# Designing a minibinder for a DUF1499 domain-containing protein

The target is a DUF1499 domain-containing protein from the Bacteroidota/Chlorobiota group: MANILKFVALFLFVLFTQSCNNYIEPIESDLKKSVNPIPPCPESPNCFRITQYFQTDSSTIFEALKKSVSQTGSKETSVEIESHIITIQAIYRIPVFGWLDDVIIKIESDPSYSGRSIVYLKSSSREGYFDLGVNKRRINRILKKAHKELN

The starting minibinder is: DDDDVDWERGYIYIGGKRVTVRYDPNPPDDDIVRFKLFQNGKWRKYELIFDDDNDNITVVPSDDDDDDDLD

The predicted pose of the binder on its target:
Amino acid sequence: MANILKFVALFLFVLFTQSCNNYIEPIESDLKKSVNPIPPCPESPNCFRITQYFQTDSSTIFEALKKSVSQTGSKETSVEIESHIITIQAIYRIPVFGWLDDVIIKIESDPSYSGRSIVYLKSSSREGYFDLGVNKRRINRILKKAHKELN
Amino acid sequence: DDDDVDWERGYIYIGGKRVTVRYDPNPPDDDIVRFKLFQNGKWRKYELIFDDDNDNITVVPSDDDDDDDLD
């Protein structure tokens, strides 16, 4: 995407700020410092948020997830790239009830493991309280389809 | 069928109105959500279907145990 190319310079900036000392071995706290950039769910049950790891690069899992979102009933989708994070946003509409559910997916390369990507996912209803488990089901379906694309 | 469902209780909102619901947390198929709504003194069954073949989600009546209420 054209937006990916616009952030190449930002990626190089991040590389210049990384410390390269002769004896800095990775410590467990650094390997676990991935912070989920998606805000946590509220206490209401109409929100599901999860983190998944894929043993593939971020562009490959992005294409699989974008396809998966388009095949699960989304009505609107958008893609944005900022600070090495690819974001997919989508709106789902539940007919009859008139609910609007928002899906946000953020994808980044895992700094701790070459060739691995971290995927953060959240599906949440804009209104209401109980969602019949729909948001969790939707995320699980999106992930299942993406896994099938990669295998 | 309905006999073996461990229905969970709750409420949802339809058109701004709170509606009592029971739903099946363990349906036999991953693309179906089974639930009942309490409307006008009666329980009415529905299915919410993730219809990936048509890139859509649908909600349809399901009257497996509640035969016709007489047409």
């Amino acid at each position: 995407m054209a937006n990916i190319l616009k952030f190449v310079a930002l990626f190089l900036f991040v590389l210049f700020t990384q410390s390269c000392n002769n004896y800095i071995e990775p410590i467990e706290s650094d390997l676990k410092k991935s912070v989920n950039p998606i805000p946590p769910c509220p206490e209401s049950p109409n929100c599901f948020r999860i983190t998944q790891y894929f043993q593939t690069d971020s562009s490959t899992i992005f294409e699989a997830l974008k396809k998966s979102v388009s095949q699960t009933g989304s009505k609107e989708t958008s893609v944005e790239i900022e600070s090495h994070i690819i974001t997919i946003q989508a709106i789902y509409r539940i007919p009859v009830f008139g609910w609007l559910d928002d899906v946000i997916i953020k994808i980044e390369s895992d700094p701790s493991y070459s060739g691995r990507s971290i995927v953060y996912l959240k599906s949440s209803s804009r209104e209401g309280y109980f969602d019949l488990g729909v948001n969790k089901r939707r995320i699980n379906r999106i992930l299942k389809k993406a896994h099938k694309e990669l295998n | 069928d309905d006999d073996d469902v461990d229905w969970e209780r709750g409420y949802i909102y339809i058109g701004g109105k709170r509606v009592t619901v029971r739903y099946d947390p363990n349906p036999p198929d991953d693309d179906i959500v089974r639930f009942k709504l309490f409307q006008n003194g009666k329980w009415r069954k529905y299915e919410l279907i993730f219809d990936d073949d048509n890139d859509n989600i649908t909600v349809v009546p399901s009257d497996d145990d509640d035969d016709d209420d007489l047409d």

All structures here are models, and their effects on binding are computed rather than measured.

## The binder's sheet and the target's loops

What does V21A+V33F do to the starting design, the first parent, where binder V21 rests on target L132 and binder V33 on target R137?

Predicted binding is sharply reduced, and the parent stays. The mutant cannot be placed reliably on the target, so its contacts are uncertain and neither replacement can be singled out.

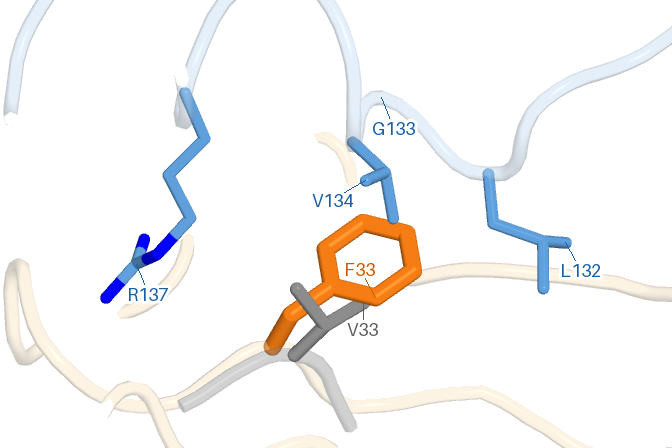
V33F near target L132, V134 and R137, with the old side chain gray, the new one orange and target residues blue. Throughout, dashed lines are the polar contacts of just the one model drawn; some don't hold up in repeat predictions, and the text doesn't count them.

How does Y46W+D55G fare, when binder Y46 has no consistent contact and D55 only grazes target S70, Q71 and G73?

Predicted affinity increases, and this mutant becomes the parent. W46 reaches target V96, while G55 makes only light contacts. Binder D31 gains a salt bridge to target R141, and D51 and D52 gain backbone hydrogen bonds to target R141 and K145, although some packing on target L132 is lost. A larger ring and a more flexible glycine may each help the sheet settle.

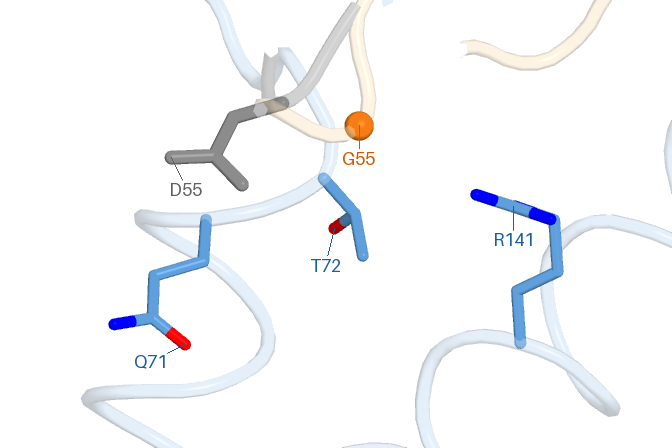
D55G near target Q71, T72 and R141, with the old binder laid onto the new pose.

What happens with L48M+V59I, where binder L48 touches target V134 and V59 lies on target P95, V96 and F97?

The pair is computed to be unfavorable. M48 adds target F97, and I59 keeps the same partners as valine. The contacts do not explain the decline.

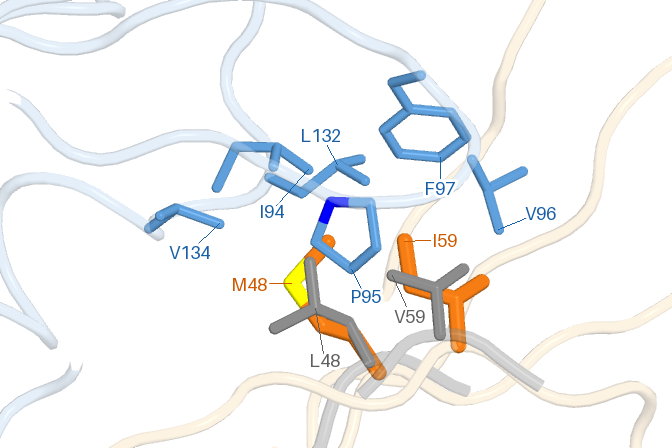
L48M+V59I among target P95, V96, F97 and V134.

What follows from D30G+W46G, given binder D30's backbone hydrogen bond to target R137 and W46's contact with target V96?

The mutant is expected to be a weaker binder. G30 keeps the backbone bond, but G46 loses its contact, and hydrogen bonds to target W99 and K145 disappear elsewhere. Removing the ring is a plausible cause, though losing an acid near a basic surface could also matter.

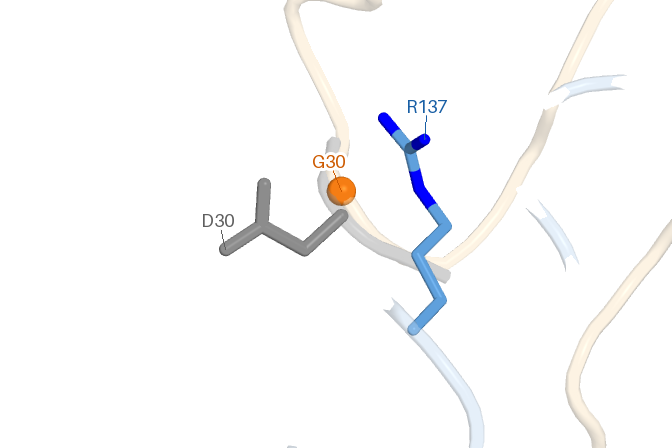
D30G beside target R137.

## The central strands, facing target L132 to R141

How does the parent respond to F35E+F50M, where binder F35 sits on target F97 and L132, and F50 on target V134, R137 and R141?

Predicted affinity decreases steeply, and no dependable bound arrangement emerges. A charged glutamate probably suits that hydrophobic patch poorly, but the uncertain model cannot separate this from the loss of F50's ring.

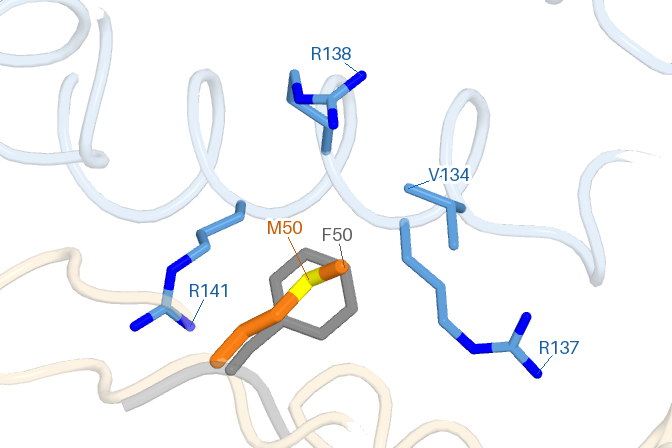
F50M near target V134, R137, R138 and R141.

What about Y23R+F50M, which replaces that same F50 along with binder Y23, a contact of target F130?

Predicted binding is reduced. R23 touches target F130 and L132, while M50 reaches target R138 but leaves V134. Binder Y13 also loses its backbone bond to target W99. Flat rings may fit these surfaces better than flexible chains do.

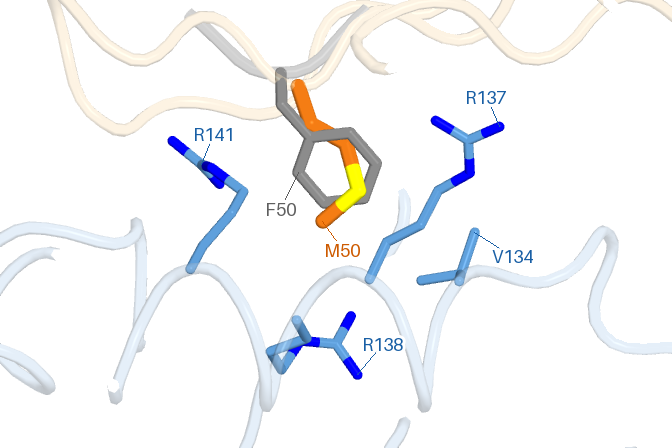
F50M against target V134, R137, R138 and R141.

What comes of V21A+N56S, when binder V21 now only brushes target F130 and L132, and N56 brushes target G73?

This combination is computed to be strongly unfavorable. A21 packs against target F130, S56 stays marginal, and binder D51 loses its bond to target R141. Such small shifts hardly account for the drop. Both mutants containing V21A fare badly, so valine may support the binder's own sheet.

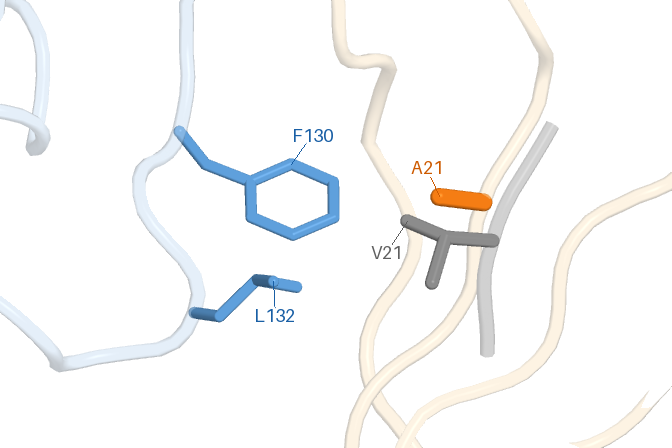
V21A beside target F130 and L132.

Where does F35H+D52Q lead, with binder F35 on target F97 and L132, and D52 forming a salt bridge to target R141 and a backbone bond to K145?

A much weaker binder is expected. H35 keeps the same neighbors, but Q52 makes neither bond, although binder D53 picks up one to target K145. Likely costs are a polar ring on a hydrophobic patch and a neutral amide where a negative charge paired with arginine.

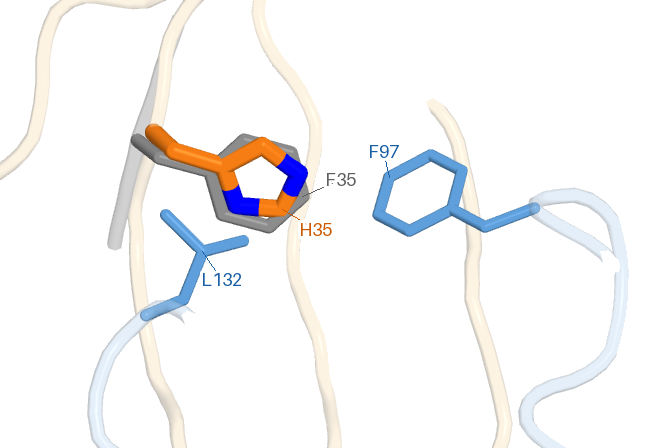
F35H against target F97 and L132.

What is the effect of L48W+F50W, where both original binder residues touch target V134 and F50 also meets target R137 and R141?

Predicted affinity decreases markedly. W48 spreads across target I94, F97, W99, L132 and V134, yet W50 leaves R137, and binder D51 and D52 lose their backbone bonds to the target. The bulky rings may push the surfaces out of alignment, so touching more residues need not mean fitting better.

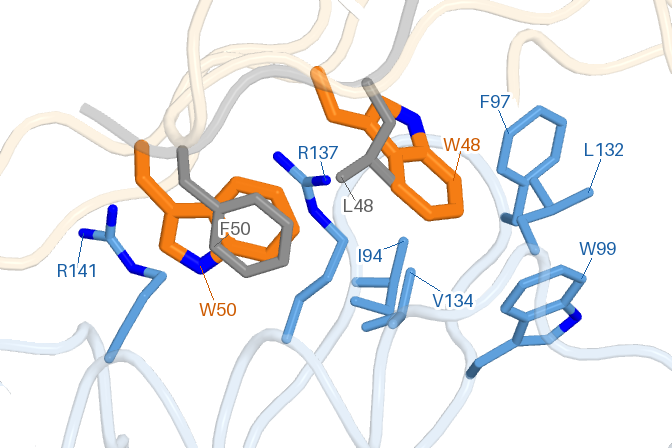
L48W+F50W among target I94, F97, W99, L132, V134, R137 and R141.

## The first strand and the binder's loops

How does Y11M+D31I compare, given that binder Y11 packs against target Y129 and bonds backbone to backbone with F130, while D31 pairs with target R141?

Predicted binding is reduced. M11 merely skims target F130, and I31 makes a backbone bond to target R137 in place of the salt bridge. Losing either the aromatic contact or the charge pair could be responsible.

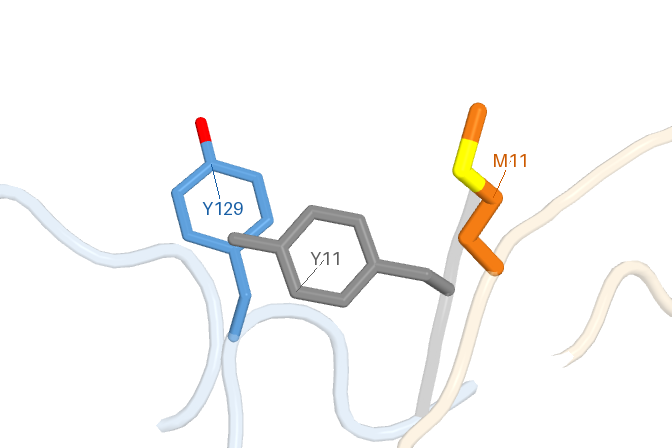
Y11M beside target Y129.

What does G10S+Y11F bring, with binder G10 making no regular contact and Y11 engaging target Y129 and F130?

The mutant is expected to be a stronger binder and takes over as the parent. S10 now touches target F130, and F11 keeps tyrosine's packing and backbone bond. Binder I12 gains target F97, and Y13 gains target Y129. Serine, less flexible than glycine, may steady this strand, though the two replacements arrive together.

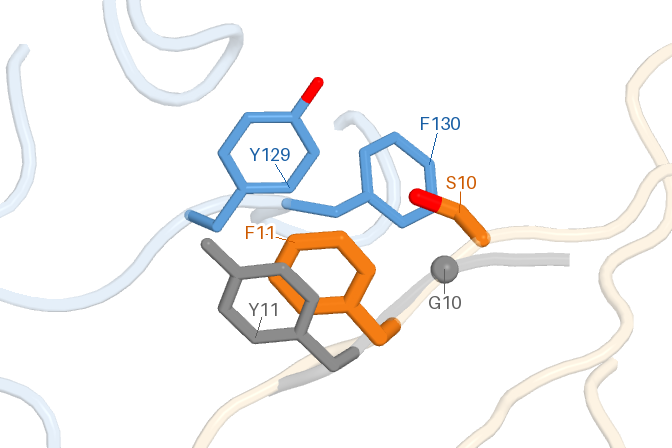
G10S+Y11F next to target Y129 and F130.

What happens with N54T+T58S, where binder N54 lightly touches target Q71 and G73, and T58 lightly touches target P95?

Predicted binding is essentially unchanged, so the parent is kept. T54 and S58 remain on the fringe, where swapping small polar side chains probably matters little.

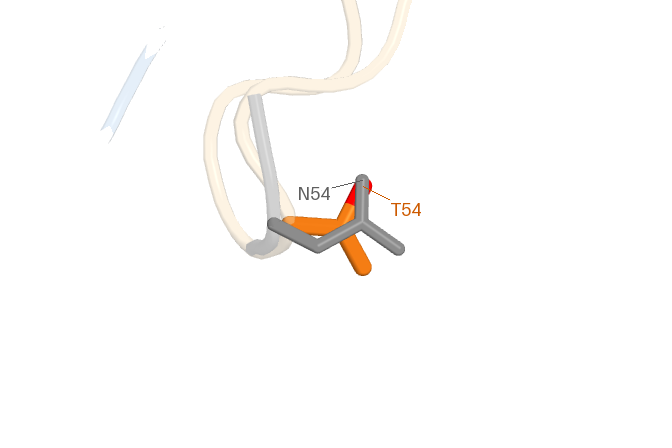
N54T, with no target residue close enough to be drawn.

And D3S+L48M, where binder D3 has no lasting contact and L48 rests on target V134?

Predicted affinity stays about level, and neither replacement is kept. S3 remains free, M48 again adds target F97, and binder V33 slips off target R137. Methionine seems tolerable at 48, which points toward V59I in the earlier L48M+V59I mutant, although the parent has since changed.

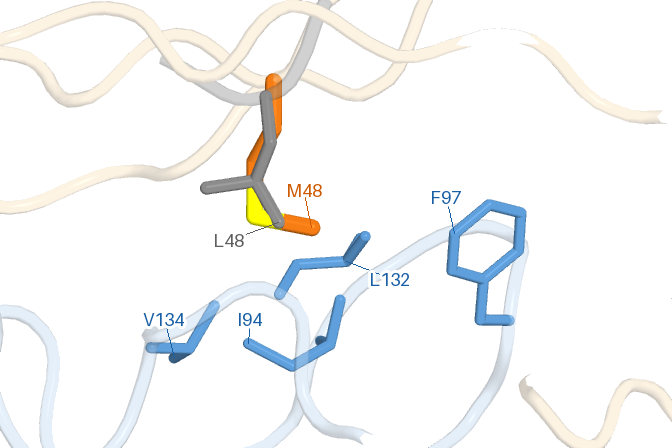
L48M among target I94, F97, L132 and V134.

## The sheet's edges and the target's hydrophobic patches

How does D31E+V59W turn out, with binder D31 salt-bridged to target R141 and V59 covering target P95, V96 and F97?

It is computed to be highly unfavorable. E31 keeps the charge but loses the bridge, and W59 leaves target P95. Binder L37, W46 and I57 also lose their contacts with that target loop, suggesting that tryptophan props it away from the sheet.

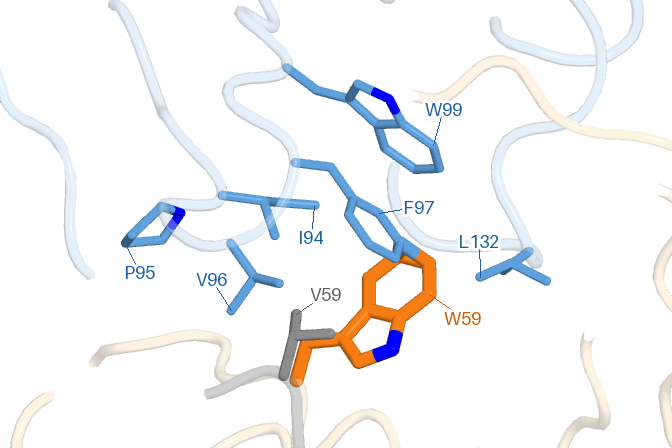
V59W near target I94, P95, V96, F97 and W99.

What results from F35Y+F50W, at the binder phenylalanines facing target F97 and L132 and target V134, R137 and R141, respectively?

Predicted affinity decreases. Both new rings keep their partners, but binder I12 and L37 lose target F97, and W46 loses target V96. The added hydroxyl or the larger ring may disturb the packing around them.

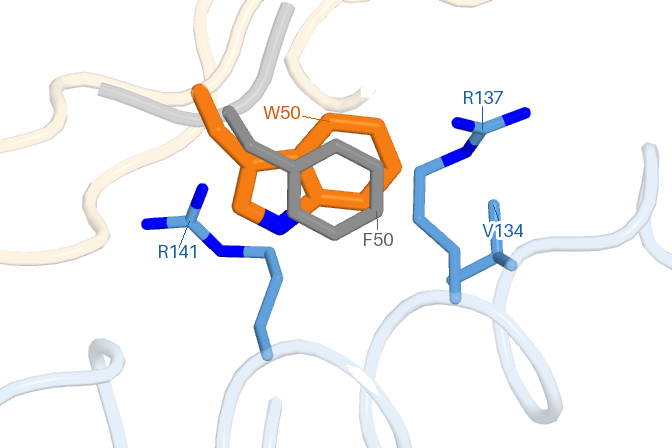
F50W against target V134, R137 and R141.

What if F11Y+G55D restores two starting residues, where binder F11 engages target Y129 and F130, and G55 now bonds backbone to backbone with target G73?

Predicted binding is about the same, and the parent stands. Y11 still packs against target Y129 and D55 meets target Q71, but both backbone bonds vanish. Binder D31 loses its salt bridge while D52 gains one to target K145. This hints that S10 and W46 carry more of the earlier gains, though neither is tested alone.

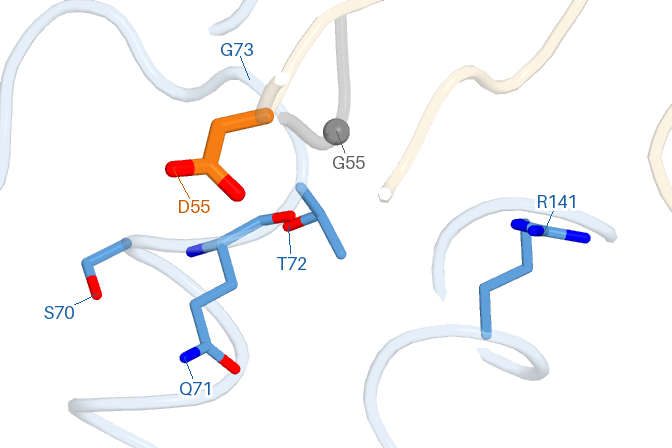
G55D near target S70, Q71, T72, G73 and R141.

How does S10T+V21F perform, when binder S10 rests on target F130 and V21 is just within reach of target F130 and L132?

Predicted binding is greatly reduced. F21 packs against both target residues, but T10 makes only faint contact, and binder F11 and I12 lose their hold on target F130. Extra bulk at either position may crowd the first strand out of place.

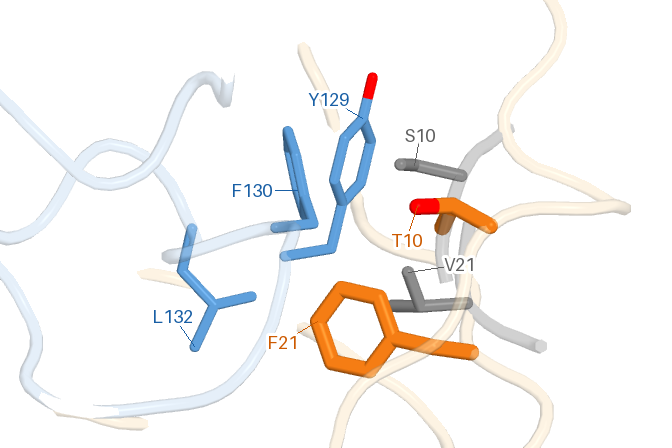
S10T+V21F around target Y129, F130 and L132.

What does L48I+V59M do, with binder L48 on target V134 and V59 on target P95, V96 and F97?

A weaker binder is expected. I48 only grazes the target, and M59 misses target P95. Binder D31's salt bridge and F11's backbone bond are lost too, despite new polar contacts from D29 and D30. Every larger residue tried at 59 appears in an unfavorable pair, suggesting a space sized for valine.

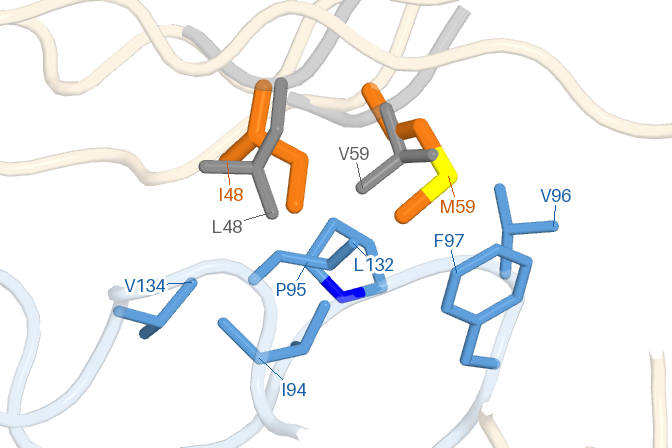
L48I+V59M among target I94, P95, V96, F97, L132 and V134.

What is the outcome of I12V+I14P, where binder I12 nestles among target F97, W99, F130 and L132, and I14 touches target F97?

Predicted affinity decreases sharply. V12 is left skimming target E127 and G128, P14 moves onto target W99, and binder S10 and F11 lose their contacts. The strand appears to shift, perhaps because proline lacks a backbone NH and fits poorly in a sheet, or because valine underfills the hydrophobic cluster.

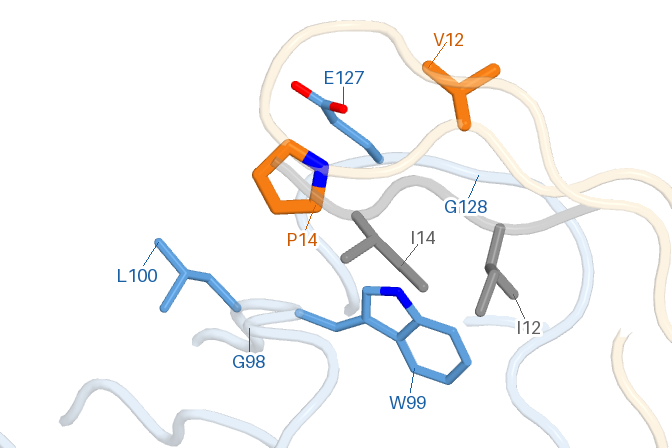
I12V+I14P near target G98, W99, L100, E127 and G128, with the old binder laid onto the new pose.

## The complex as a whole

The best design carries G10S+Y11F+Y46W+D55G. It is expected to be a much stronger binder than the starting design, and its interface is modelled with confidence.

Its sequence is: DDDDVDWERSFIYIGGKRVTVRYDPNPPDDDIVRFKLFQNGKWRKWELIFDDDNGNITVVPSDDDDDDDLD

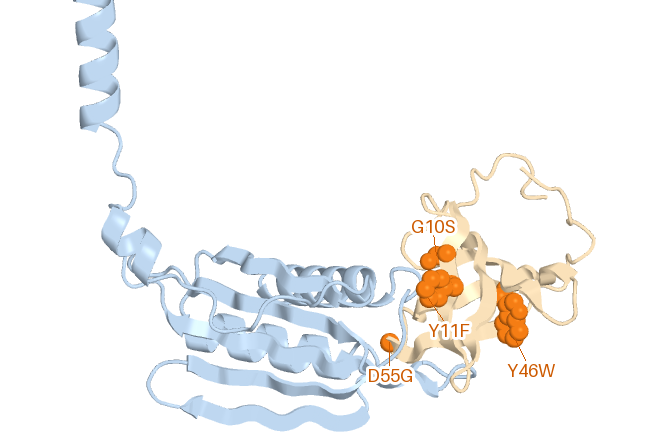
The final complex, with the target pale blue, the binder pale orange and the side chains that differ from the start as orange spheres.

The predictions favor a closely fitted hydrophobic sheet bordered by acidic loops, though paired replacements leave each position's share uncertain. On the first strand, they favor serine at 10 against target F130, phenylalanine or tyrosine at 11 against target Y129, and isoleucines at 12 and 14 against the cluster around target F97. Binder Y13 adds a backbone bond to target W99.

In the center, phenylalanine is preferred at 35, against target F97 and L132, and at 50, against target V134, R137 and R141. Tryptophan at 46 and valine at 59 suit the target's P95 to F97 loop, with leucine or methionine at 48 and valine at 21. Aspartates at 31 and 52 complement target R141, while positions 3, 54, 55 and 58 appear more forgiving.

The models argue against polar residues at 35, larger ones at 59, tryptophan at 48 or 50, resizing 21, proline in the first strand, and giving up the charge pairs with target R141.